Engineer: The target is a DNA-binding protein from Enterobacterales: MNTTVAINDVLQQECIILDADCQSKEQIIAKLTDLLCQTGAVTNKETFLNDVYLREELGSTGFENHIAIPHGKSVAVAKTRIAVGRLRRDIPWETIDGTKVRLVILFAVKESDKDVGHIKMLAKISIALGDEDVVDQLLHVKNREEIFHLLLSHSGA

The starting design is a 70-residue minibinder: MTEEEFLELVREEFQELLDLQRRRGPSPIEMQLFEFLAFLFKDIHEELFGTDFAAFDAIVREYRRKMEEQ

The two are predicted to dock like this:
């Protein structure tokens, strides 16, 4: 089966913040959830946040290179989507290398999502975040449209 | 989509990550991404094909070993 899901199917410009003024993991996750709610991707903020934190209890989502990828599979997700938050300042997060977090990608996964194309796109985005050059570029982009270009160009065709 | 087709897609994505690791040298982030991808793929495997993960888990073990040998 050909999986032709475009990045626009999982990421909307309205779900990108480039200079978020948040001081904690909880604040940025809540703010990104608000964006997902505003687009209709998340239908109940409290339920989704609870599911994200239940997932966090299984293990930290803080990675290396100042990134975190918190995620939740929830009945409160109507459409599988991501939200991207670049913070104005580094914030504390339980990361594998002890670095603070500057870039947060929140993954909202629909509970009964059978669309393999959505998951394939999420996987390609995650692989792109393993590239230090991609992360460095994301930290310095000037507009939300550049986020799309960087993620698309490194997520494959 | 058949289970066989899905498992081939999973192999393709894991192979891409292994290729990245081989070009850049080993670091903890590729293994963390691998485990995250395995989580995502296992979740959709359950939704599409149920809880018989034998073939899926075998692929995960194969690629975990390959990435750890780097």
């Amino acid at each position: 089966m050909n999986t032709t899901v475009a990045i626009n199917d999982v990421l909307q410009q309205e779900c990108i913040i480039l200079d978020a003024d948040c001081q904690s993991k909880e604040q940025i996750i809540a703010k990104l959830t608000d964006l997902l709610c505003q687009t209709g991707a998340v239908t109940n903020k409290e339920t989704f946040l609870n599911d994200v934190y239940l997932r966090e209890e299984l293990g930290s989502t803080g990675f290396e290179n100042h990134i975190a990828i918190p995620h939740g599979k929830s009945v409160a997700v109507a459409k599988t989507r991501i939200a991207v938050g670049r913070l104005r300042r580094d914030i504390p997060w339980e990361t594998i290398d002890g670095t603070k977090v500057r870039l947060v990608i929140l993954f909202a996964v629909k509970e009964s999502d059978k669309d393999v194309g959505h998951i394939k796109m999420l996987a390609k985005i995650s692989i792109a975040l393993g590239d230090e050059d991609v992360v460095d570029q994301l930290l310095h982009v000037k507009n939300r449209e550049e986020i799309f270009h960087l993620l698309l160009s490194h997520s494959g065709a | 989509m058949t289970e066989e087709e899905f498992l081939e897609l999973v192999r393709e994505e894991f192979q891409e990550l292994l290729d990245l690791q081989r070009r850049r040298g080993p670091s903890p982030i590729e293994m963390q991404l691998f485990e995250f991808l395995a989580f995502l793929f296992k979740d959709i495997h359950e939704e599409l094909f149920g809880t018989d993960f034998a073939a899926f888990d075998a692929i995960v073990r194969e690629y975990r070993r390959k990435m750890e040998e780097q």

How does it sit?

Analyst: All structures and binding effects here are computed predictions, not laboratory measurements. The binder's first helix lies along the target helix carrying Val116, Lys124 and Ile127. Its second helix sets Phe36 against target Ile69, His71 and Phe107, with one end near target Phe63 and the other near Lys73.

Engineer: If I44E were made, would binding to the target suffer?

Analyst: Yes, predicted binding suffers. Ile44, in the binder's second helix, rests against target Ile119. The glutamate variant has no reliable pose, so its contacts are unknown, though a charge is plausibly unwelcome beside that hydrophobic side chain. The starting design remains the baseline.

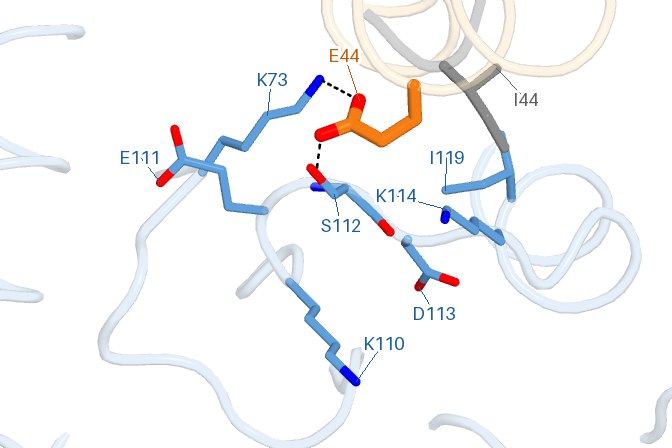
I44E near target Lys73, Asp113 and Ile119, with the old side chain gray, the new one orange and target residues blue. Only one of the repeated predictions is pictured each time, with dashes for its possible hydrogen bonds; the discussion ignores those that don't recur across predictions.

Engineer: Tell me whether the E47D variant gains or loses affinity.

Analyst: It gains predicted affinity and becomes the baseline. Late in the second helix, Asp47 keeps the glutamate's salt bridge to target Lys73 and adds a hydrogen bond to the backbone of target Ser112. The shorter side chain seems to fit well enough to offset approaching the target's negative Glu111.

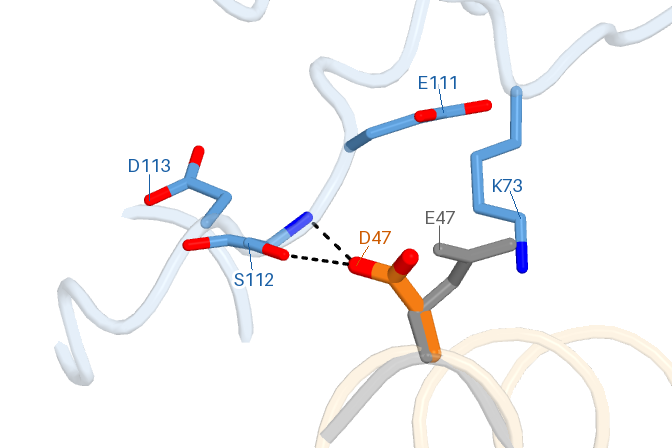
E47D beside target Lys73, Glu111 and Ser112, with the old binder laid onto the new pose.

Engineer: Consider E30H. Does it raise, lower, or preserve binding?

Analyst: It raises predicted binding greatly. Glu30, early in the second helix, has no steady partner, whereas His30 lies against target Gly130 and hydrogen-bonds to its backbone. Binder Arg24 also gains a salt bridge to target Asp133. Removing a negative charge near this acidic stretch may help too. His30 is carried forward.

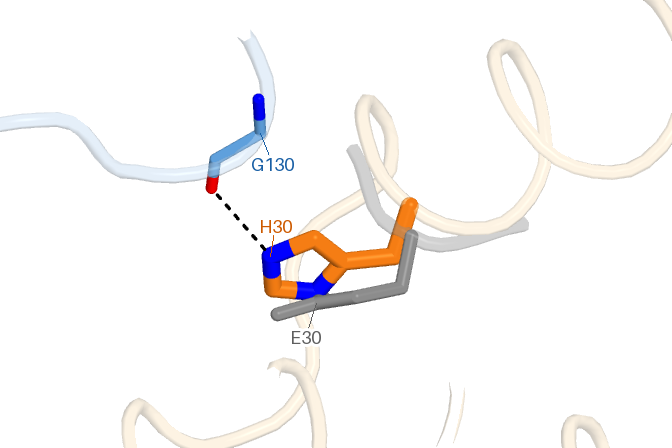
E30H beside target Gly130.

Engineer: Which direction does binding move with Q32V?

Analyst: Downward, in the prediction. Gln32, in the second helix, touches target Phe63 and Ile96 and hydrogen-bonds to the backbone of Glu64. Valine keeps only Phe63, presumably because it is short and has no polar group. Gln32 stays.

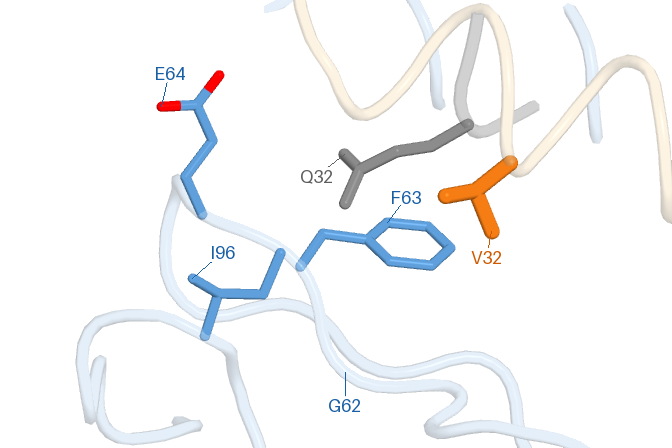
Q32V among target Phe63, Glu64 and Ile96.

Engineer: If we make F41Y, do we lose affinity?

Analyst: Yes, predicted affinity falls sharply, so Phe41 stays. Either ring reaches from the second helix to target Ile119 and Ala123, but with tyrosine, binder Phe6 and Leu9 lose Ile119, and binder Met1 loses target Val116. The hydroxyl may be hard to accommodate in this hydrophobic cluster.

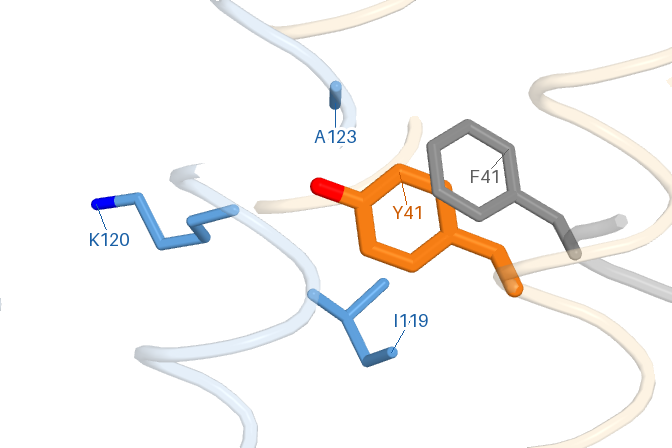
F41Y beside target Ile119, Lys120 and Ala123.

Engineer: If R24K/D43S went into the binder, would the complex be more or less stable?

Analyst: More stable, as modelled, and both mutations join the baseline. In the first helix, Lys24 keeps arginine's salt bridges to target Asp131 and Asp133 and adds Glu132. In the second, Ser43 replaces aspartate's salt bridge to target Lys73 with hydrogen bonding. This round cannot say which change deserves the credit.

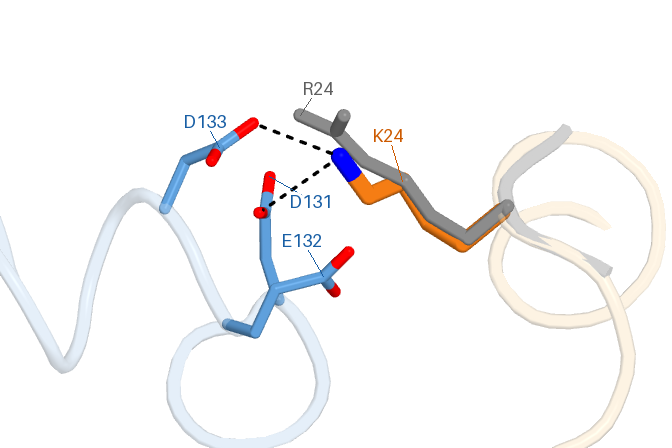
R24K facing target Asp131, Glu132 and Asp133.

Engineer: If I44F were made, would binding suffer?

Analyst: No, it is expected to hold steady. Phenylalanine keeps isoleucine's contact with target Ile119 and adds Asp113 and Leu122, while binder Leu40 loses Leu122 and binder Leu9 loses Ile119. The larger group appears to redistribute packing without improving it. The baseline keeps Ile44.

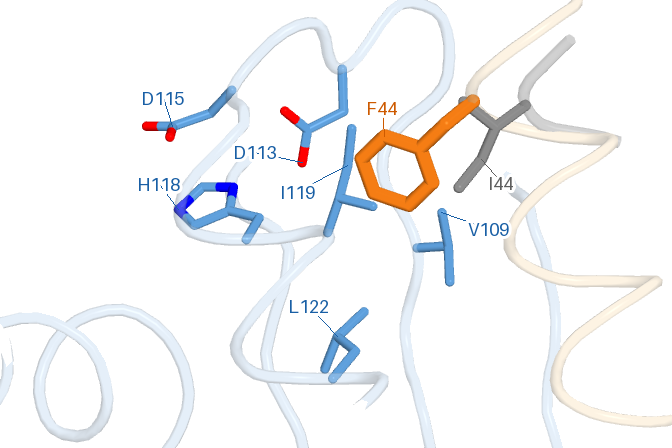
I44F among target Asp113, Ile119 and Leu122.

Engineer: Does the Q32E variant gain or lose affinity?

Analyst: It loses predicted affinity and is set aside. Glutamate still reaches target Phe63 and Ile96, but the hydrogen bond to the Glu64 backbone disappears. Glutamine's amide can donate a hydrogen bond and a carboxylate cannot, which may be what separates these similar shapes.

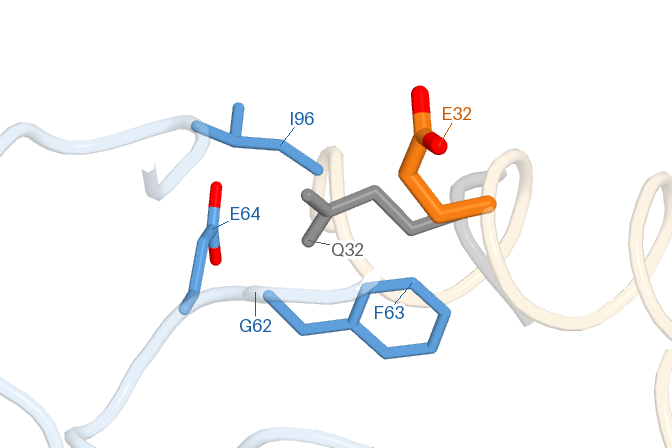
Q32E beside target Phe63, Glu64 and Ile96.

Engineer: Consider F39S. Does it raise, lower, or preserve binding?

Analyst: It preserves computed binding. Phe39, in the second helix, lies against target Arg55, Leu58 and His71, while serine makes no lasting contact. That patch apparently contributes little, even with a large ring on it. The baseline is unchanged.

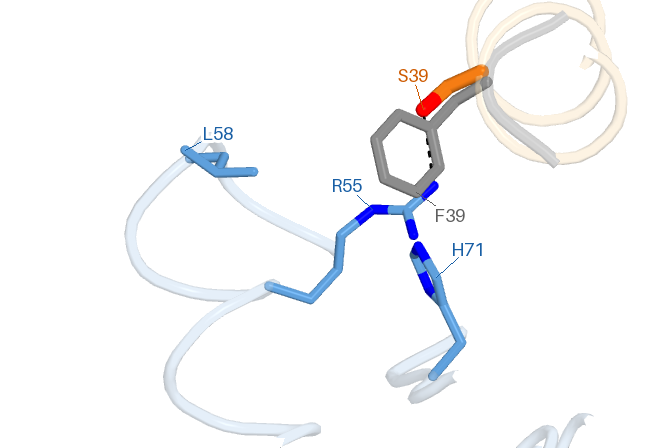
F39S near target Arg55, Leu58 and His71.

Engineer: Which direction does binding move with F36W/F39H?

Analyst: Nowhere; predicted binding stays flat. Like the phenylalanine, binder Trp36 sits against target Phe63, Ile69, His71 and Phe107, and its contact with Ser126 becomes a hydrogen bond. Binder His39 only grazes target Arg55 and His71. The pocket seems to accept a larger ring at 36, but neither mutation is kept.

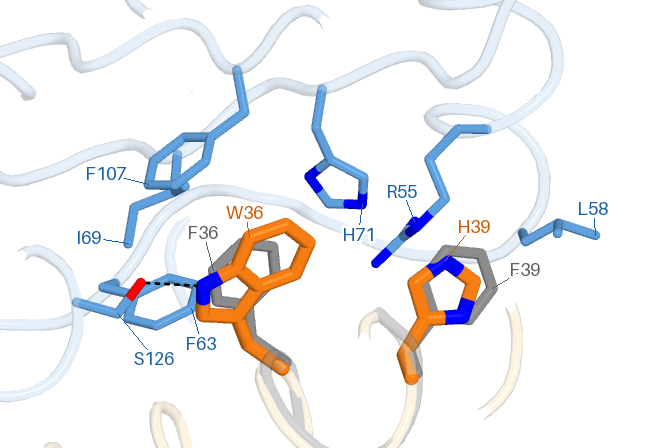
F36W/F39H with target Arg55, Phe63, His71, Phe107 and Ser126.

Engineer: If we make I29A, do we lose affinity?

Analyst: Yes, modelled affinity falls. Ile29, near the start of the second helix, leans on target Glu64. Alanine touches both Glu64 and Phe63, so local contacts do not explain the loss. Farther off, binder Phe6 and Leu9 leave target Ile119, suggesting a shift in seating. Ile29 stays.

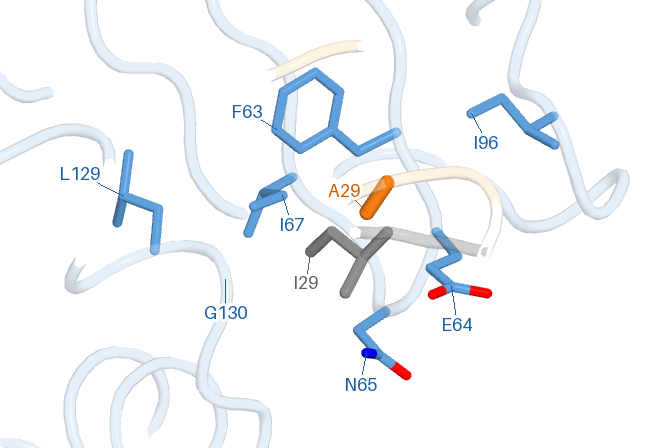
I29A near target Phe63 and Glu64.

Engineer: With Q32R/F36Y in the binder, would the complex be more or less stable?

Analyst: About equally stable, by prediction. Binder Arg32 trades the backbone hydrogen bond with target Glu64 for a salt bridge to it and a bond to the Gly62 backbone. Binder Tyr36 stays in the pocket, hydrogen-bonding to target His71 and the Ile69 backbone. Gains and losses may cancel, and the baseline stands.

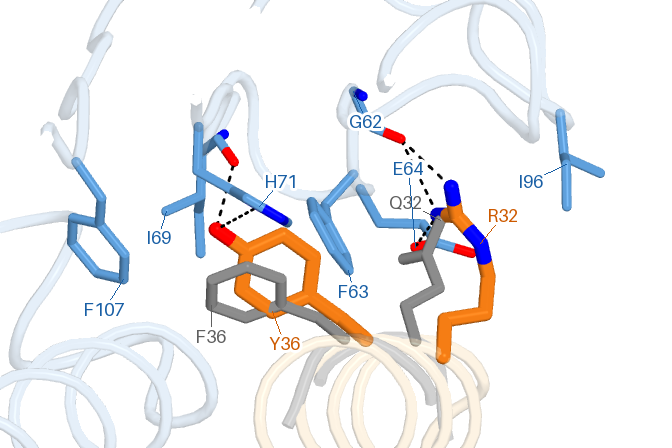
Q32R/F36Y among target Gly62, Glu64, Ile69 and His71.

Engineer: If L9M/L37F were made, would binding suffer?

Analyst: Yes, predicted binding suffers badly, and both are dropped. In the first helix, Met9 keeps target Lys120 but exchanges Ile119 for Val116. In the second, Phe37 keeps target Ala123 and Ile127 but loses Ser126. The ring may be too bulky against that helix, though this round does not isolate it.

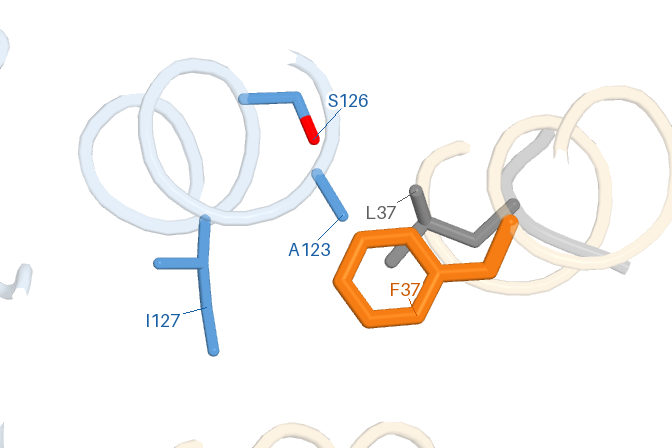
L37F against target Ala123, Ser126 and Ile127.

Engineer: Tell me whether the L9I variant gains or loses affinity.

Analyst: Neither; predicted affinity is about the same, and Leu9 stays. Isoleucine makes the same exchange as methionine, target Ile119 for Val116, while keeping Lys120. That casts suspicion on L37F in the previous round, although methionine could carry a cost of its own.

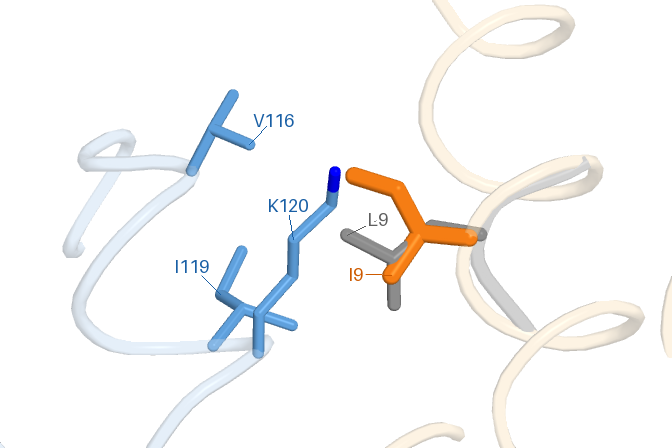
L9I beside target Val116, Ile119 and Lys120.

Engineer: Consider L9V/E13D. What happens to binding?

Analyst: The pair lowers computed binding and is not kept. Binder Val9 loses target Ile119, retaining only Lys120. A turn along, Glu13 touches target Ala123 and forms a salt bridge with Lys124, whereas Asp13 pairs with Lys120 instead. Shortening both side chains probably loosens the first helix's hold.

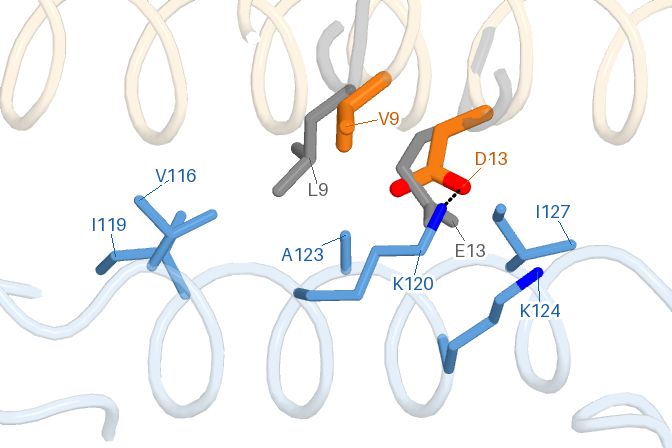
L9V/E13D facing target Ile119, Lys120, Ala123 and Lys124.

Engineer: Which direction does binding move with I29F?

Analyst: Steeply downward, as predicted, so Ile29 remains. Isoleucine touches only target Glu64, while phenylalanine also reaches Phe63, Asn65, Ile67, Leu129 and Gly130. The contacts alone do not explain the drop, but the ring may be crowding these loops. Touching more of the target need not mean fitting better.

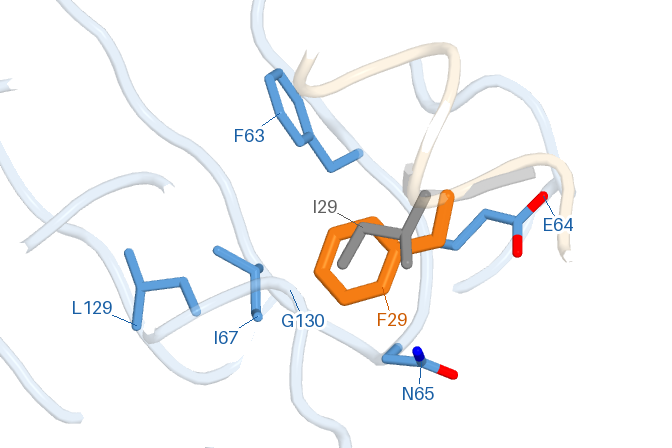
I29F among target Phe63, Glu64, Asn65, Ile67, Leu129 and Gly130.

Engineer: If we make K24R/Q32S, do we lose affinity?

Analyst: Yes, affinity is expected to fall, and the baseline holds. Returning to arginine at binder position 24 gives up the salt bridge to target Glu132. Binder Ser32 keeps target Phe63 and hydrogen-bonds to Glu64, but loses Ile96 and glutamine's bond to the backbone. Either mutation could be responsible.

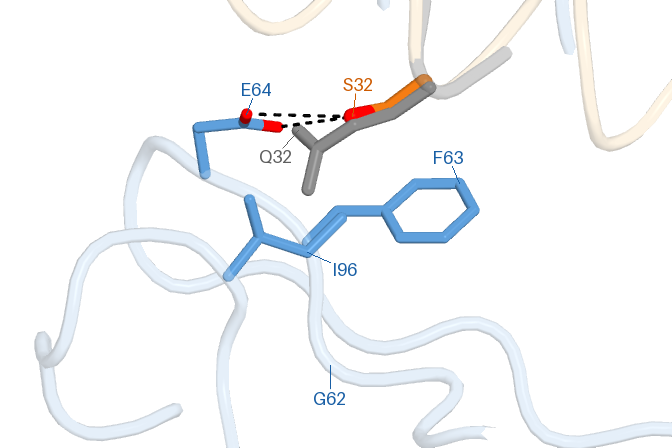
Q32S near target Phe63, Glu64 and Ile96.

Engineer: If L17H went into the binder, would the complex be more or less stable?

Analyst: Far less stable, in the model. Both side chains reach from the first helix to target Ile127, but with histidine, binder Phe6 and Leu9 lose target Ile119, and binder Glu13 loses target Ala123. A polar ring on this hydrophobic spot may unsettle the helix's packing. Leu17 stays.

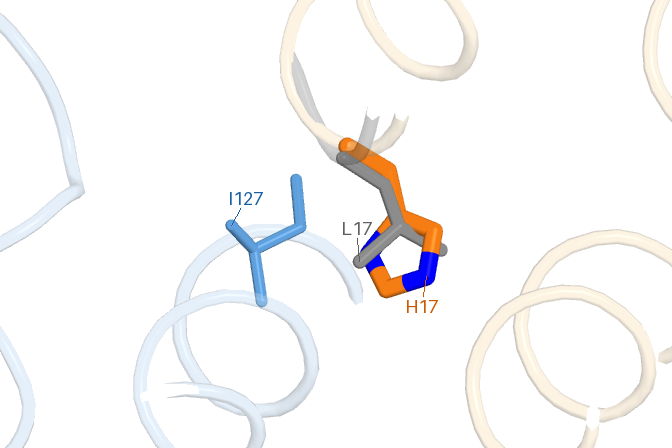
L17H against target Ile127.

Engineer: Which design comes out best overall?

Analyst: The one carrying R24K/E30H/D43S/E47D. It is predicted to bind far better than the start, and its interface is modelled with confidence: MTEEEFLELVREEFQELLDLQRRKGPSPIHMQLFEFLAFLFKSIHEDLFGTDFAAFDAIVREYRRKMEEQ

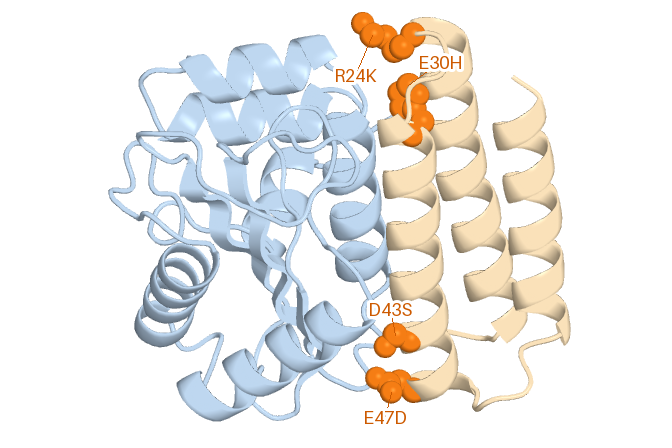
The whole final complex, with the target pale blue, the binder pale orange and the side chains of R24K/E30H/D43S/E47D as orange spheres.

Engineer: What does this target want from a binder?

Analyst: The predictions favor a closely fitted hydrophobic face against target Ile119, Ala123 and Ile127, supplied by binder Leu17, Leu37 and Phe41, with leucine or isoleucine at 9 and isoleucine or phenylalanine at 44. An aromatic ring at binder position 36 occupies the pocket by target Phe107, while the ring at 39 appears dispensable.

Around that core, they favor polar groups that reach the target's backbone: binder His30 to Gly130, Gln32 to Glu64 and Asp47 to Ser112. They also favor binder Lys24 by the acidic stretch together with Ser43 by target Lys73, and binder Glu13 remains paired with target Lys124.

In the binder, they argue against added polarity at 17, 41 or 44, a much smaller or bulkier side chain than isoleucine at 29, and valine or glutamate at 32. Less certainly, since the evidence comes from paired mutations, they disfavor extra bulk at 37 and shorter side chains at 9 and 13.